# A nanobody against a NifU N-terminal domain protein

The surface covered by this nanobody combines helices, strand residues and adjoining loops, with small and hydrophobic side chains lying among charged ones. It belongs to the NIF system FeS cluster assembly NifU N-terminal domain-containing protein from Alphaproteobacteria.

Target sequence: MEQIYQDRILVFARAARDATPLENATHRASVSNPTCGDRVDISLIVEGDRIRAVSAAVRGCALCEAGAGLLMGSLDDMPLQTLDDMRADLTAWLGGEDKADINGDVAVFEPVRAIRNRHKCVTLAFEAGVKALSADGDAG

Starting nanobody (VHH): QVQLVESGGGLVQAEGSLRLSCLVSGDIRGVLGRGWYRQAPGKQREFVARITLVMDTNYADSVRGRFTISKDNSKKTLYLQMGSLQPEDTAVYYCRLTGKSLYWGQGTQVTVSS

This is the structural model for those sequences.
């Protein structure tokens, strides 16, 4: 079981490493996890009340890369507020809260729930996305 | 680079069916998901269906039960089987590879008459 989940997590990590960076991002941010040295550079294209596209570049562990893959793969072309909602839901679910409607991509990260010091690796890209949206003083 | 070519659109009567195809060529490393979107005249582009990296499928509520997304890796093709079509399904349909395709092509027109 855990080996199967680890293999699927690595699929997300490899896909994130190979994803194409955005050329015309409207919002950017960087965040670091000082405990483990992971860093995420995020780029967003925002039009109106929608995030049209997201990409993340990661320097760090495979879990951090996989979390970025989760962001990029699950959240394409979504309402502006959905990113922070997903960050909060993912954080709570990792921390042990039951969620009746988690999607299959999130469920891949089930083994991480028991490893509290690794939760931030998975959420760091989402935190970067929220920071990028907050840097726009016009965001409502 | 990755290229996406949509096809299979056309004019169909209400309650009819169409199957859209999206031929994928180029380097697909880094694909995180595969999906269909649509844009009706005067409206914003909207999500229709997606296959995730772990092969789960997600559908917009408006098409759930009527549309089926699938792929054929040997033909490098993503499909959208559309059934029970209604006039409100009239739109240009676009395919998209999350993580690779950042541009919208010309799409394929689907027109459903009453």
């Amino acid at each position: 079981m855990e080996q199967i989940y680890q293999d699927r997590i690595l699929v997300f990590a490899r896909a994130a490493r190979d994803a194409t960076p955005l050329e015309n991002a409207t919002h950017r941010a960087s965040v670091s996890n000082p405990t483990c040295g992971d860093r995420v550079d995020i780029s967003l294209i925002v039009e109106g009340d929608r995030i049209r596209a997201v990409s993340a570049a990661v320097r760090g562990c495979a879990l951090c890369e996989a979390g970025a893959g989760l962001l990029m793969g699950s959240l394409d072309d979504m309402p502006l507020q959905t990113l922070d909602d997903m960050r909060a839901d993912l954080t709570a679910w990792l921390g042990g809260e039951d969620k009746a409607d988690i999607n299959g991509d999130v469920a891949v990260f089930e083994p991480v729930r028991a490893i509290r010091n690794r939760h931030k690796c998975v959420t760091l890209a989402f935190e970067a996305g929220v920071k990028a949206l907050s840097a726009d003083g016009d965001a409502g | 680079q990755v290229q996406l070519v949509e096809s299979g659109g056309g004019l169909v009567q209400a309650e009819g069916s169409l199957r859209l195809s999206c031929l994928v060529s180029g380097d697909i490393r880094g694909v995180l998901g595969r999906g269909w979107y649509r844009q009706a005249p005067g409206k914003q582009r909207e999500f229709v269906a997606r296959i995730t990296l772990v092969m789960d499928t997600n559908y917009a509520d408006s098409v759930r039960g009527r549309f089926t997304i699938s792929k054929d890796n040997s033909k490098k093709t993503l499909y959208l089987q559309m059934g029970s079509l209604q006039p409100e399904d009239t739109a240009v349909y676009y395919c998209r590879l999350t993580g690779k395709s950042l541009y919208w092509g010309q799409g394929t027109q689907v027109t459903v008459s009453s």

Numbering is sequential along each chain and follows no antibody scheme. At the start, the binder's CDR1 loop rests Leu32 against target Ala15, Gly69 and Met72. CDR2 brings Leu53 and Val54 to target Phe12, while Arg96 in CDR3 forms a salt bridge with target Asp76.

Each design applies one or more swaps to the incumbent, the best design so far, and is compared with it. All structures and binding effects here are computed estimates that await experimental testing.

## 1. Arg29Leu/Leu102Pro

Arg29Leu/Leu102Pro is predicted to be severely damaging. In the starting binder, Arg29 of CDR1 lies against target Asp18, and Leu102 of CDR3 against target Leu22. The variant has no reliably modelled placement. Losing a positive charge near an aspartate could matter, as could proline's constraint on the backbone, but the two effects cannot be separated.

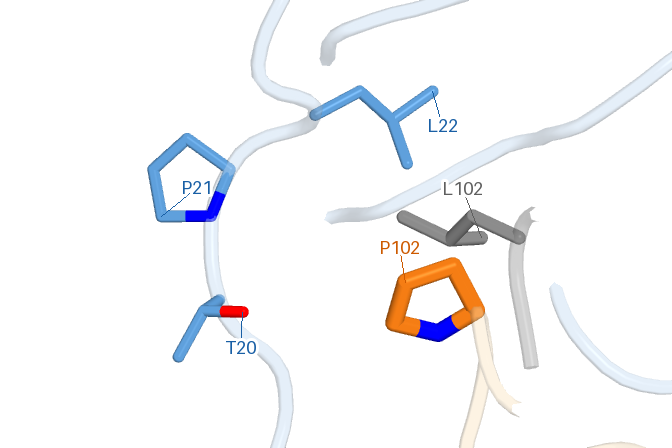
Leu102Pro beside target Thr20, Pro21 and Leu22, with the old side chain gray, the new one orange and target residues blue. Throughout, dashed lines are the polar contacts of just the one model drawn; the discussion ignores those that don't recur across predictions.

## 2. Thr57Ile

With Thr57Ile, predicted affinity falls. Binder Thr57, in CDR2, has no consistent contact with the target, and the variant's position is uncertain, so contacts do not explain the loss. The starting nanobody remains the incumbent.

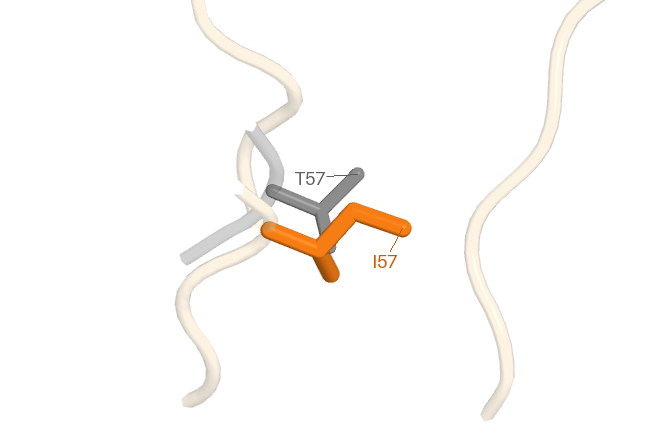
Thr57Ile, with no target residue near enough to draw.

## 3. Thr52Leu/Gly99Ser/Leu102Val

Thr52Leu/Gly99Ser/Leu102Val ranks higher and becomes the incumbent. In CDR2, Leu52 still leans on target Asp105 but lacks threonine's hydrogen bond to it. In CDR3, Ser99 gives up glycine's backbone hydrogen bond with target Thr20 and only grazes Leu22, while Val102 leaves target Leu22 to brush Arg52 and Ala53.

The whole binder shifts. Its framework Tyr37 gains a hydrogen bond to target Asp77, its Val54 and Met55 reach target Val11 and Gly104 respectively, and its Arg45 no longer sits near the like charge of target Arg52. This new seating may outweigh the lost bonds, though no single swap can take the credit.

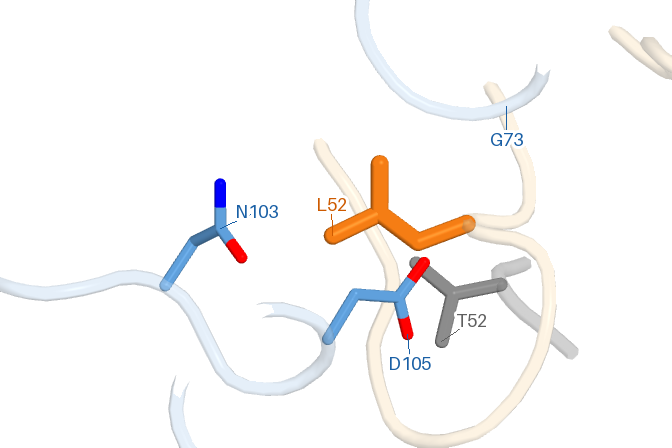
Thr52Leu with target Gly73, Asn103 and Asp105.

## 4. Gly30Asp

Gly30Asp makes predicted binding much weaker. Binder Gly30, in CDR1, skims target Asp18 and Ala19, and no dependable complex emerges once it is replaced. A carboxylate near that aspartate may be unwelcome, or the loop may need glycine's small size and flexibility.

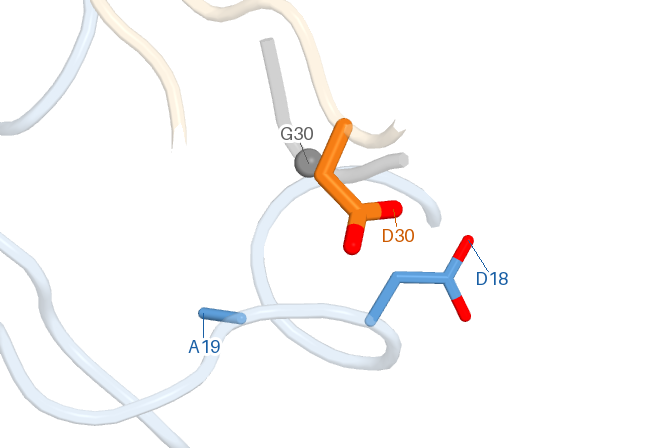
Gly30Asp beside target Asp18 and Ala19.

## 5. Asp56Asn/Arg96Leu/Lys100Ala

Asp56Asn/Arg96Leu/Lys100Ala underperforms badly in silico. In the incumbent, Arg96 forms a salt bridge with target Asp76, lies against Asp77 and donates a hydrogen bond to the backbone of Arg52. Binder Lys100 holds target Glu23 through both a salt bridge and a backbone hydrogen bond, whereas binder Asp56 hardly meets the target. Leucine and alanine cannot supply the CDR3 charges, which plausibly explains why the variant finds no clear placement.

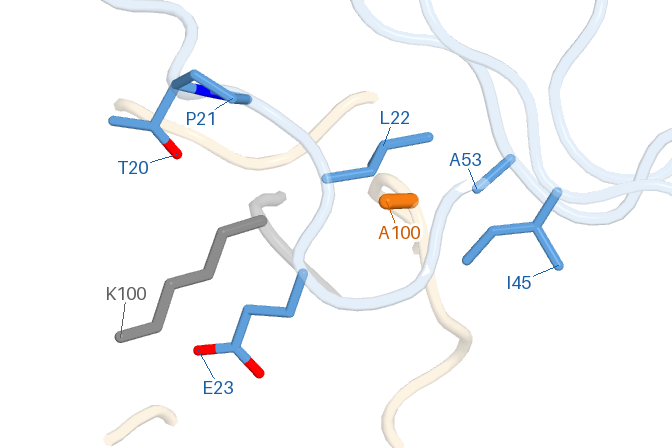
Lys100Ala laid onto the incumbent's pose, near target Thr20, Leu22, Glu23 and Ile45.

## 6. Arg96Tyr

Predicted affinity falls steeply with Arg96Tyr. The binder's orientation becomes uncertain, and this time the loss traces to one position. Tyrosine is large and can donate a hydrogen bond, but it offers target Asp76 no positive charge. Arginine's guanidinium group seems well suited to engaging that carboxylate and the backbone of target Arg52 together.

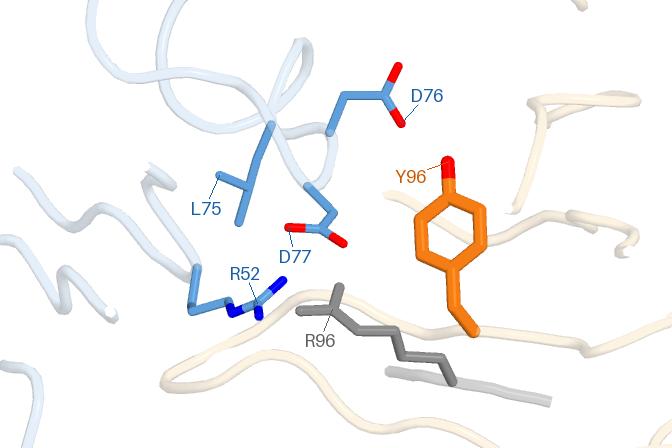
Arg96Tyr among target Arg52, Leu75, Asp76 and Asp77.

## 7. Arg29Lys/Leu52Ile/Arg96Asn

Arg29Lys/Leu52Ile/Arg96Asn ranks far lower. The first two swaps are conservative, affecting a faint contact with target Asp18 and packing against target Asp105. Asparagine at binder position 96, however, is short and neutral and cannot keep the salt bridge to target Asp76. No trustworthy complex is available, but design 6 makes this swap the leading suspect.

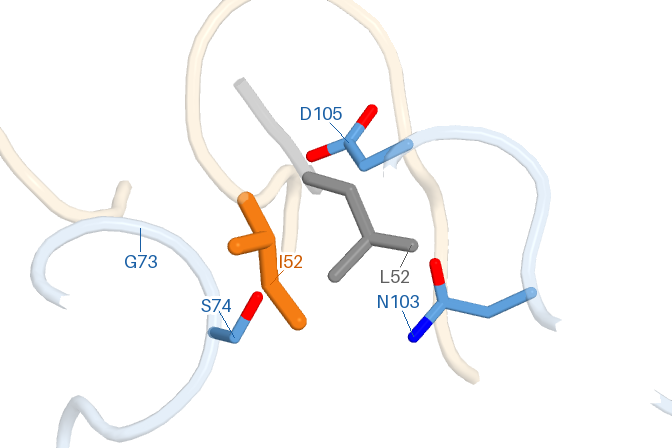
Leu52Ile laid onto the incumbent's pose, with target Gly73, Ser74, Asn103 and Asp105.

## 8. Gly30Asp/Val54Leu/Lys100Val

For Gly30Asp/Val54Leu/Lys100Val, predicted binding is far weaker. The incumbent's Val54 nestles among target Arg8, Val11, Phe12 and Val108, where a longer leucine might fit poorly. The design also removes the charge that pairs with target Glu23 and repeats Gly30Asp, already costly alone. It cannot be placed reliably, and the effect of leucine itself stays unknown.

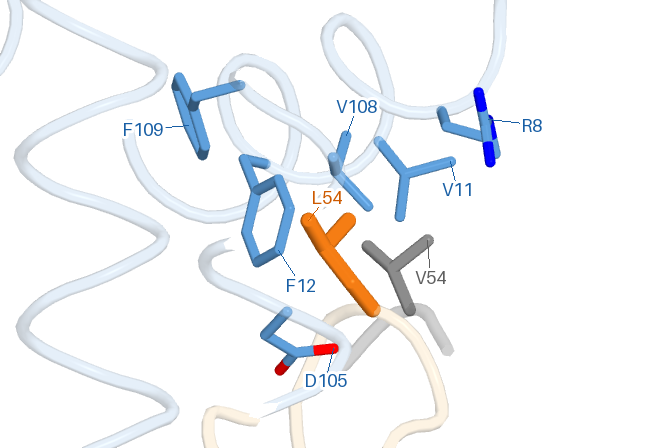
Val54Leu laid onto the incumbent's pose, near target Arg8, Val11, Phe12 and Val108.

## 9. Gly33Ser/Met55Gly

Gly33Ser/Met55Gly is predicted to be damaging. In CDR2, Met55 rests on target Gly104 and Val108, with a backbone hydrogen bond to Asp105, and glycine keeps no lasting contact there. In CDR1, Ser33 merely trades a light touch on target Asp76 for one on Gly73. Binder Val54 gains packing against target Asp105, but the loss of methionine's nonpolar surface may count for more.

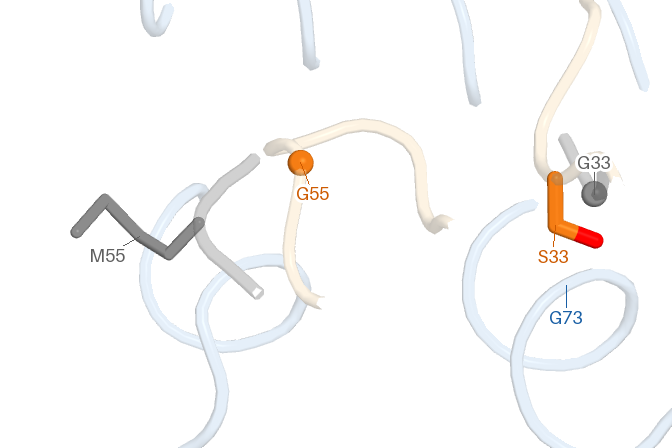
Met55Gly and Gly33Ser with target Gly73, the old binder laid onto the new pose.

## 10. Arg50Pro/Asp56Tyr/Arg96Lys

Arg50Pro/Asp56Tyr/Arg96Lys underperforms by a wide margin in silico, with no well-defined complex. Binder Arg50, in CDR2, donates a hydrogen bond to the backbone of target Asp76, which proline cannot do. Tyrosine adds bulk where binder Asp56 just reaches target Gly104 and Asp105. Lysine keeps the charge at position 96, but the accompanying swaps leave open whether it could replace arginine.

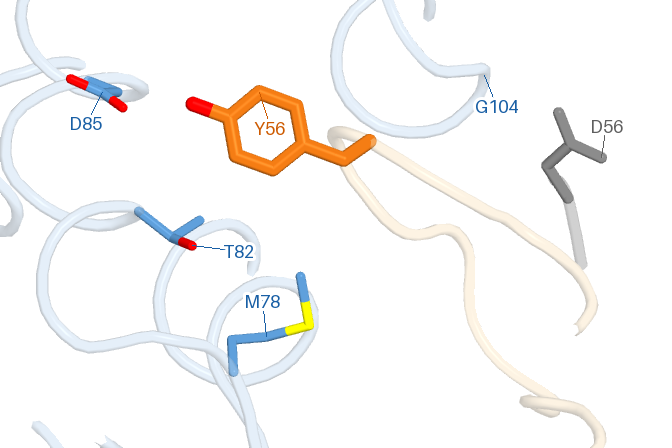
Asp56Tyr laid onto the incumbent's pose, with target Met78, Thr82, Asp85 and Gly104.

## 11. Leu52Thr/Ser101Gly

With Leu52Thr/Ser101Gly, predicted affinity rises sharply, and this design replaces design 3 as the incumbent. The restored Thr52 sits against target Gly73, whereas leucine lay on Asp105. In CDR3, position 101 exchanges a marginal contact with target Glu23 for one with Ile45.

Packing changes elsewhere too. Binder Leu53 moves from target Phe12 to Met72, which binder Leu32 releases. Binder Val102 settles against target Arg52, and binder Val54 leaves target Arg8. A compact threonine may suit the helix surface at Gly73, and glycine may let CDR3 relax, but neither swap is tested alone.

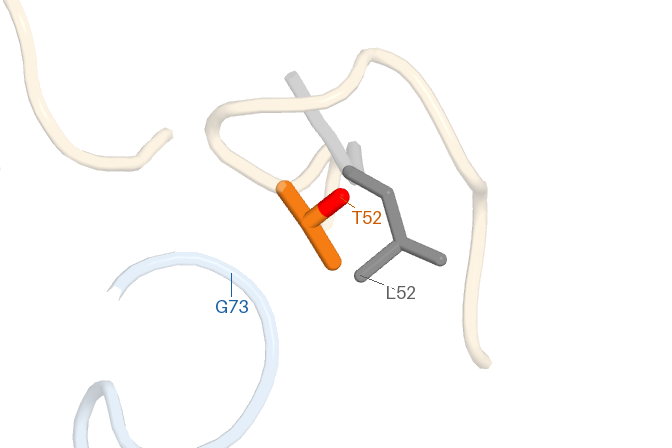
Leu52Thr beside target Gly73, the old binder laid onto the new pose.

## 12. Gly30Asp

Applied to the new incumbent, Gly30Asp ranks much lower. Glycine lightly touches target Asp18, Ala19 and Thr20, while aspartate lies against target Arg14 and Ala15 and forms a salt bridge with the arginine. The binder shifts, and its Leu32, Thr52 and Val102 lose their packing on target Ala19, Gly73 and Arg52 respectively. A new ion pair apparently cannot repay disruption across the interface.

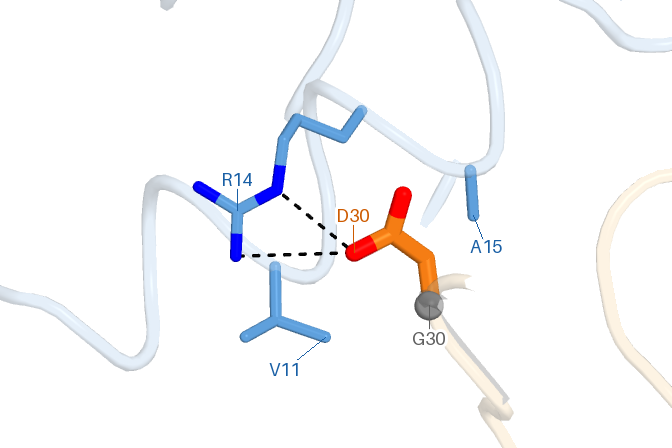
Gly30Asp with target Val11, Arg14 and Ala15, the old binder laid onto the new pose.

## 13. Thr98Asn

Thr98Asn is predicted to be highly damaging. In CDR3, Thr98 fits against target Ala53 and Asp76 and hydrogen-bonds to the latter. Asparagine can also form hydrogen bonds, yet the variant has no convincing placement. The site probably depends on threonine's shape, with a hydroxyl and a methyl group close to the backbone.

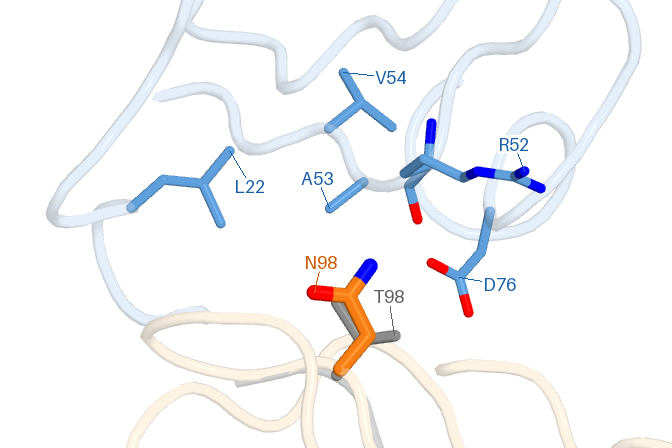
Thr98Asn laid onto the incumbent's pose, near target Leu22, Arg52, Ala53 and Asp76.

## 14. Ser99Trp

Ser99Trp is predicted to be advantageous and is carried forward into the incumbent. Serine, in CDR3, only skirts target Thr20, Pro21 and Leu22, whereas tryptophan rests against Thr20. Binder Leu32 also gains contact with target Leu22. The broad indole ring likely covers loop surface that a small side chain leaves exposed.

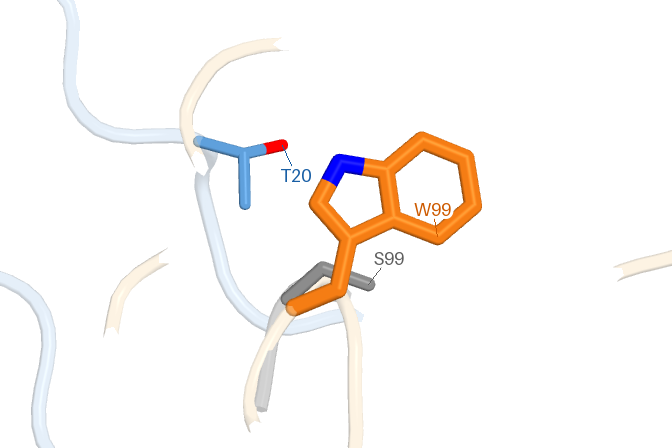
Ser99Trp beside target Thr20.

## 15. Arg29Lys/Gly30Asp/Leu32Phe

Arg29Lys/Gly30Asp/Leu32Phe leaves predicted binding much weaker. In the incumbent's CDR1, Gly30 shares a backbone hydrogen bond with target Thr20, and Leu32 lies among target Ala19, Thr20, Leu22 and Ser55. After the swaps, Asp30 has no stable partner, Phe32 moves to target Ala15, Met72 and Gly73, and Lys29 meets target Asp18.

Binder Thr52 and Leu53 lose target Gly73 and Met72, and binder Thr98 loses target Ala53. The phenyl ring may be displacing CDR2, although Gly30Asp could account for the decline by itself.

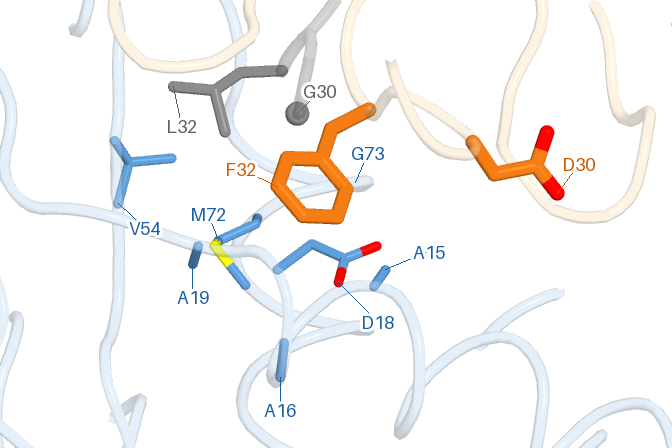
Leu32Phe and Gly30Asp near target Ala15, Asp18, Ala19, Met72 and Gly73.

## 16. Gly33Tyr/Asp56Ser/Lys100Trp

Gly33Tyr/Asp56Ser/Lys100Trp ranks far below the incumbent. Binder Asp56 by now forms a salt bridge with target Arg8, despite lying near the like charge of Asp105. The swaps remove both this pairing and that of binder Lys100 with target Glu23, and put a large ring where Gly33 brushes target Asp76. With the variant's geometry unresolved, any of these could contribute.

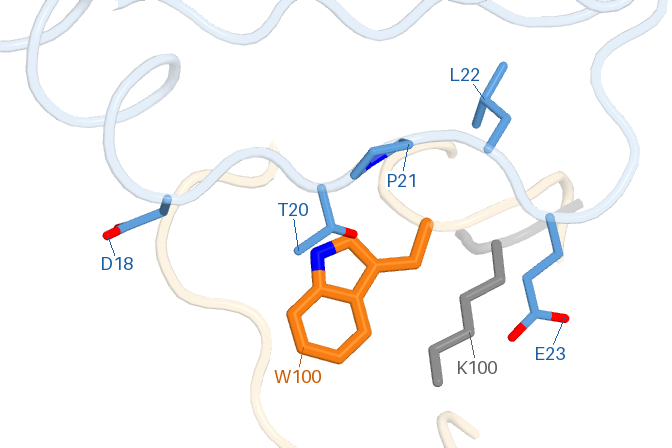
Lys100Trp with target Asp18, Thr20, Pro21, Leu22 and Glu23.

## 17. Thr98Trp/Lys100Asn

With Thr98Trp/Lys100Asn, predicted affinity falls greatly, and no reliable arrangement emerges. Tryptophan is probably too large for threonine's place against target Ala53 and Asp76, consistent with the shape preference suggested by design 13. Asparagine could in principle keep the backbone bond to target Glu23, but not the salt bridge.

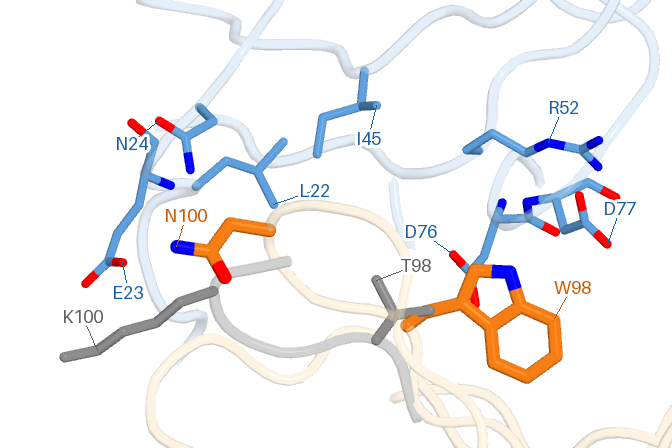
Lys100Asn and Thr98Trp laid onto the incumbent's pose, near target Leu22, Glu23, Arg52 and Asp76.

## What this target asks of a binder

Design 14 is the best overall, ranking far above the start with a confidently predicted interface. Its net swaps are Gly99Trp/Ser101Gly/Leu102Val, since position 52 has returned to threonine.

Final sequence: QVQLVESGGGLVQAEGSLRLSCLVSGDIRGVLGRGWYRQAPGKQREFVARITLVMDTNYADSVRGRFTISKDNSKKTLYLQMGSLQPEDTAVYYCRLTWKGVYWGQGTQVTVSS

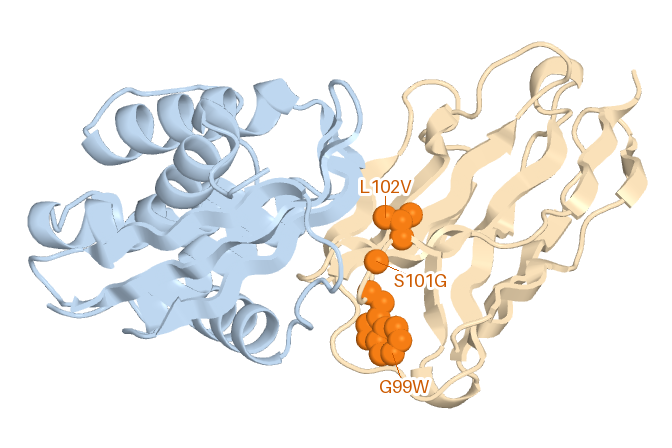
The final complex, with the target pale blue, the binder pale orange and side chains that differ from the start as orange spheres.

The predictions favor a CDR3 that meets the target's acidic residues: Arg96 and Thr98 at target Asp76, and Lys100 at target Glu23. Single swaps support the first two, while Lys100 is changed only in combinations. They also favor a broad aromatic side chain at binder position 99, against target Thr20. Compact Gly101 and Val102 accompany gains, though their separate contributions are unknown.

In CDR1, the modelled interface uses Gly30 for a backbone bond to target Thr20, with aliphatic Leu32 packed alongside. In CDR2, small Thr52 and hydrophobic Leu53 and Val54 cover the target helices around Gly73, Met72 and Phe12. Binder Tyr37, Arg50 and Asp56 add polar links to target Asp77, Asp76 and Arg8 respectively.

The predictions disfavor removing the positive charges of CDR3, enlarging binder Thr98 and placing aspartate at binder position 30. A new contact, even a salt bridge, should be weighed against the packing it costs elsewhere.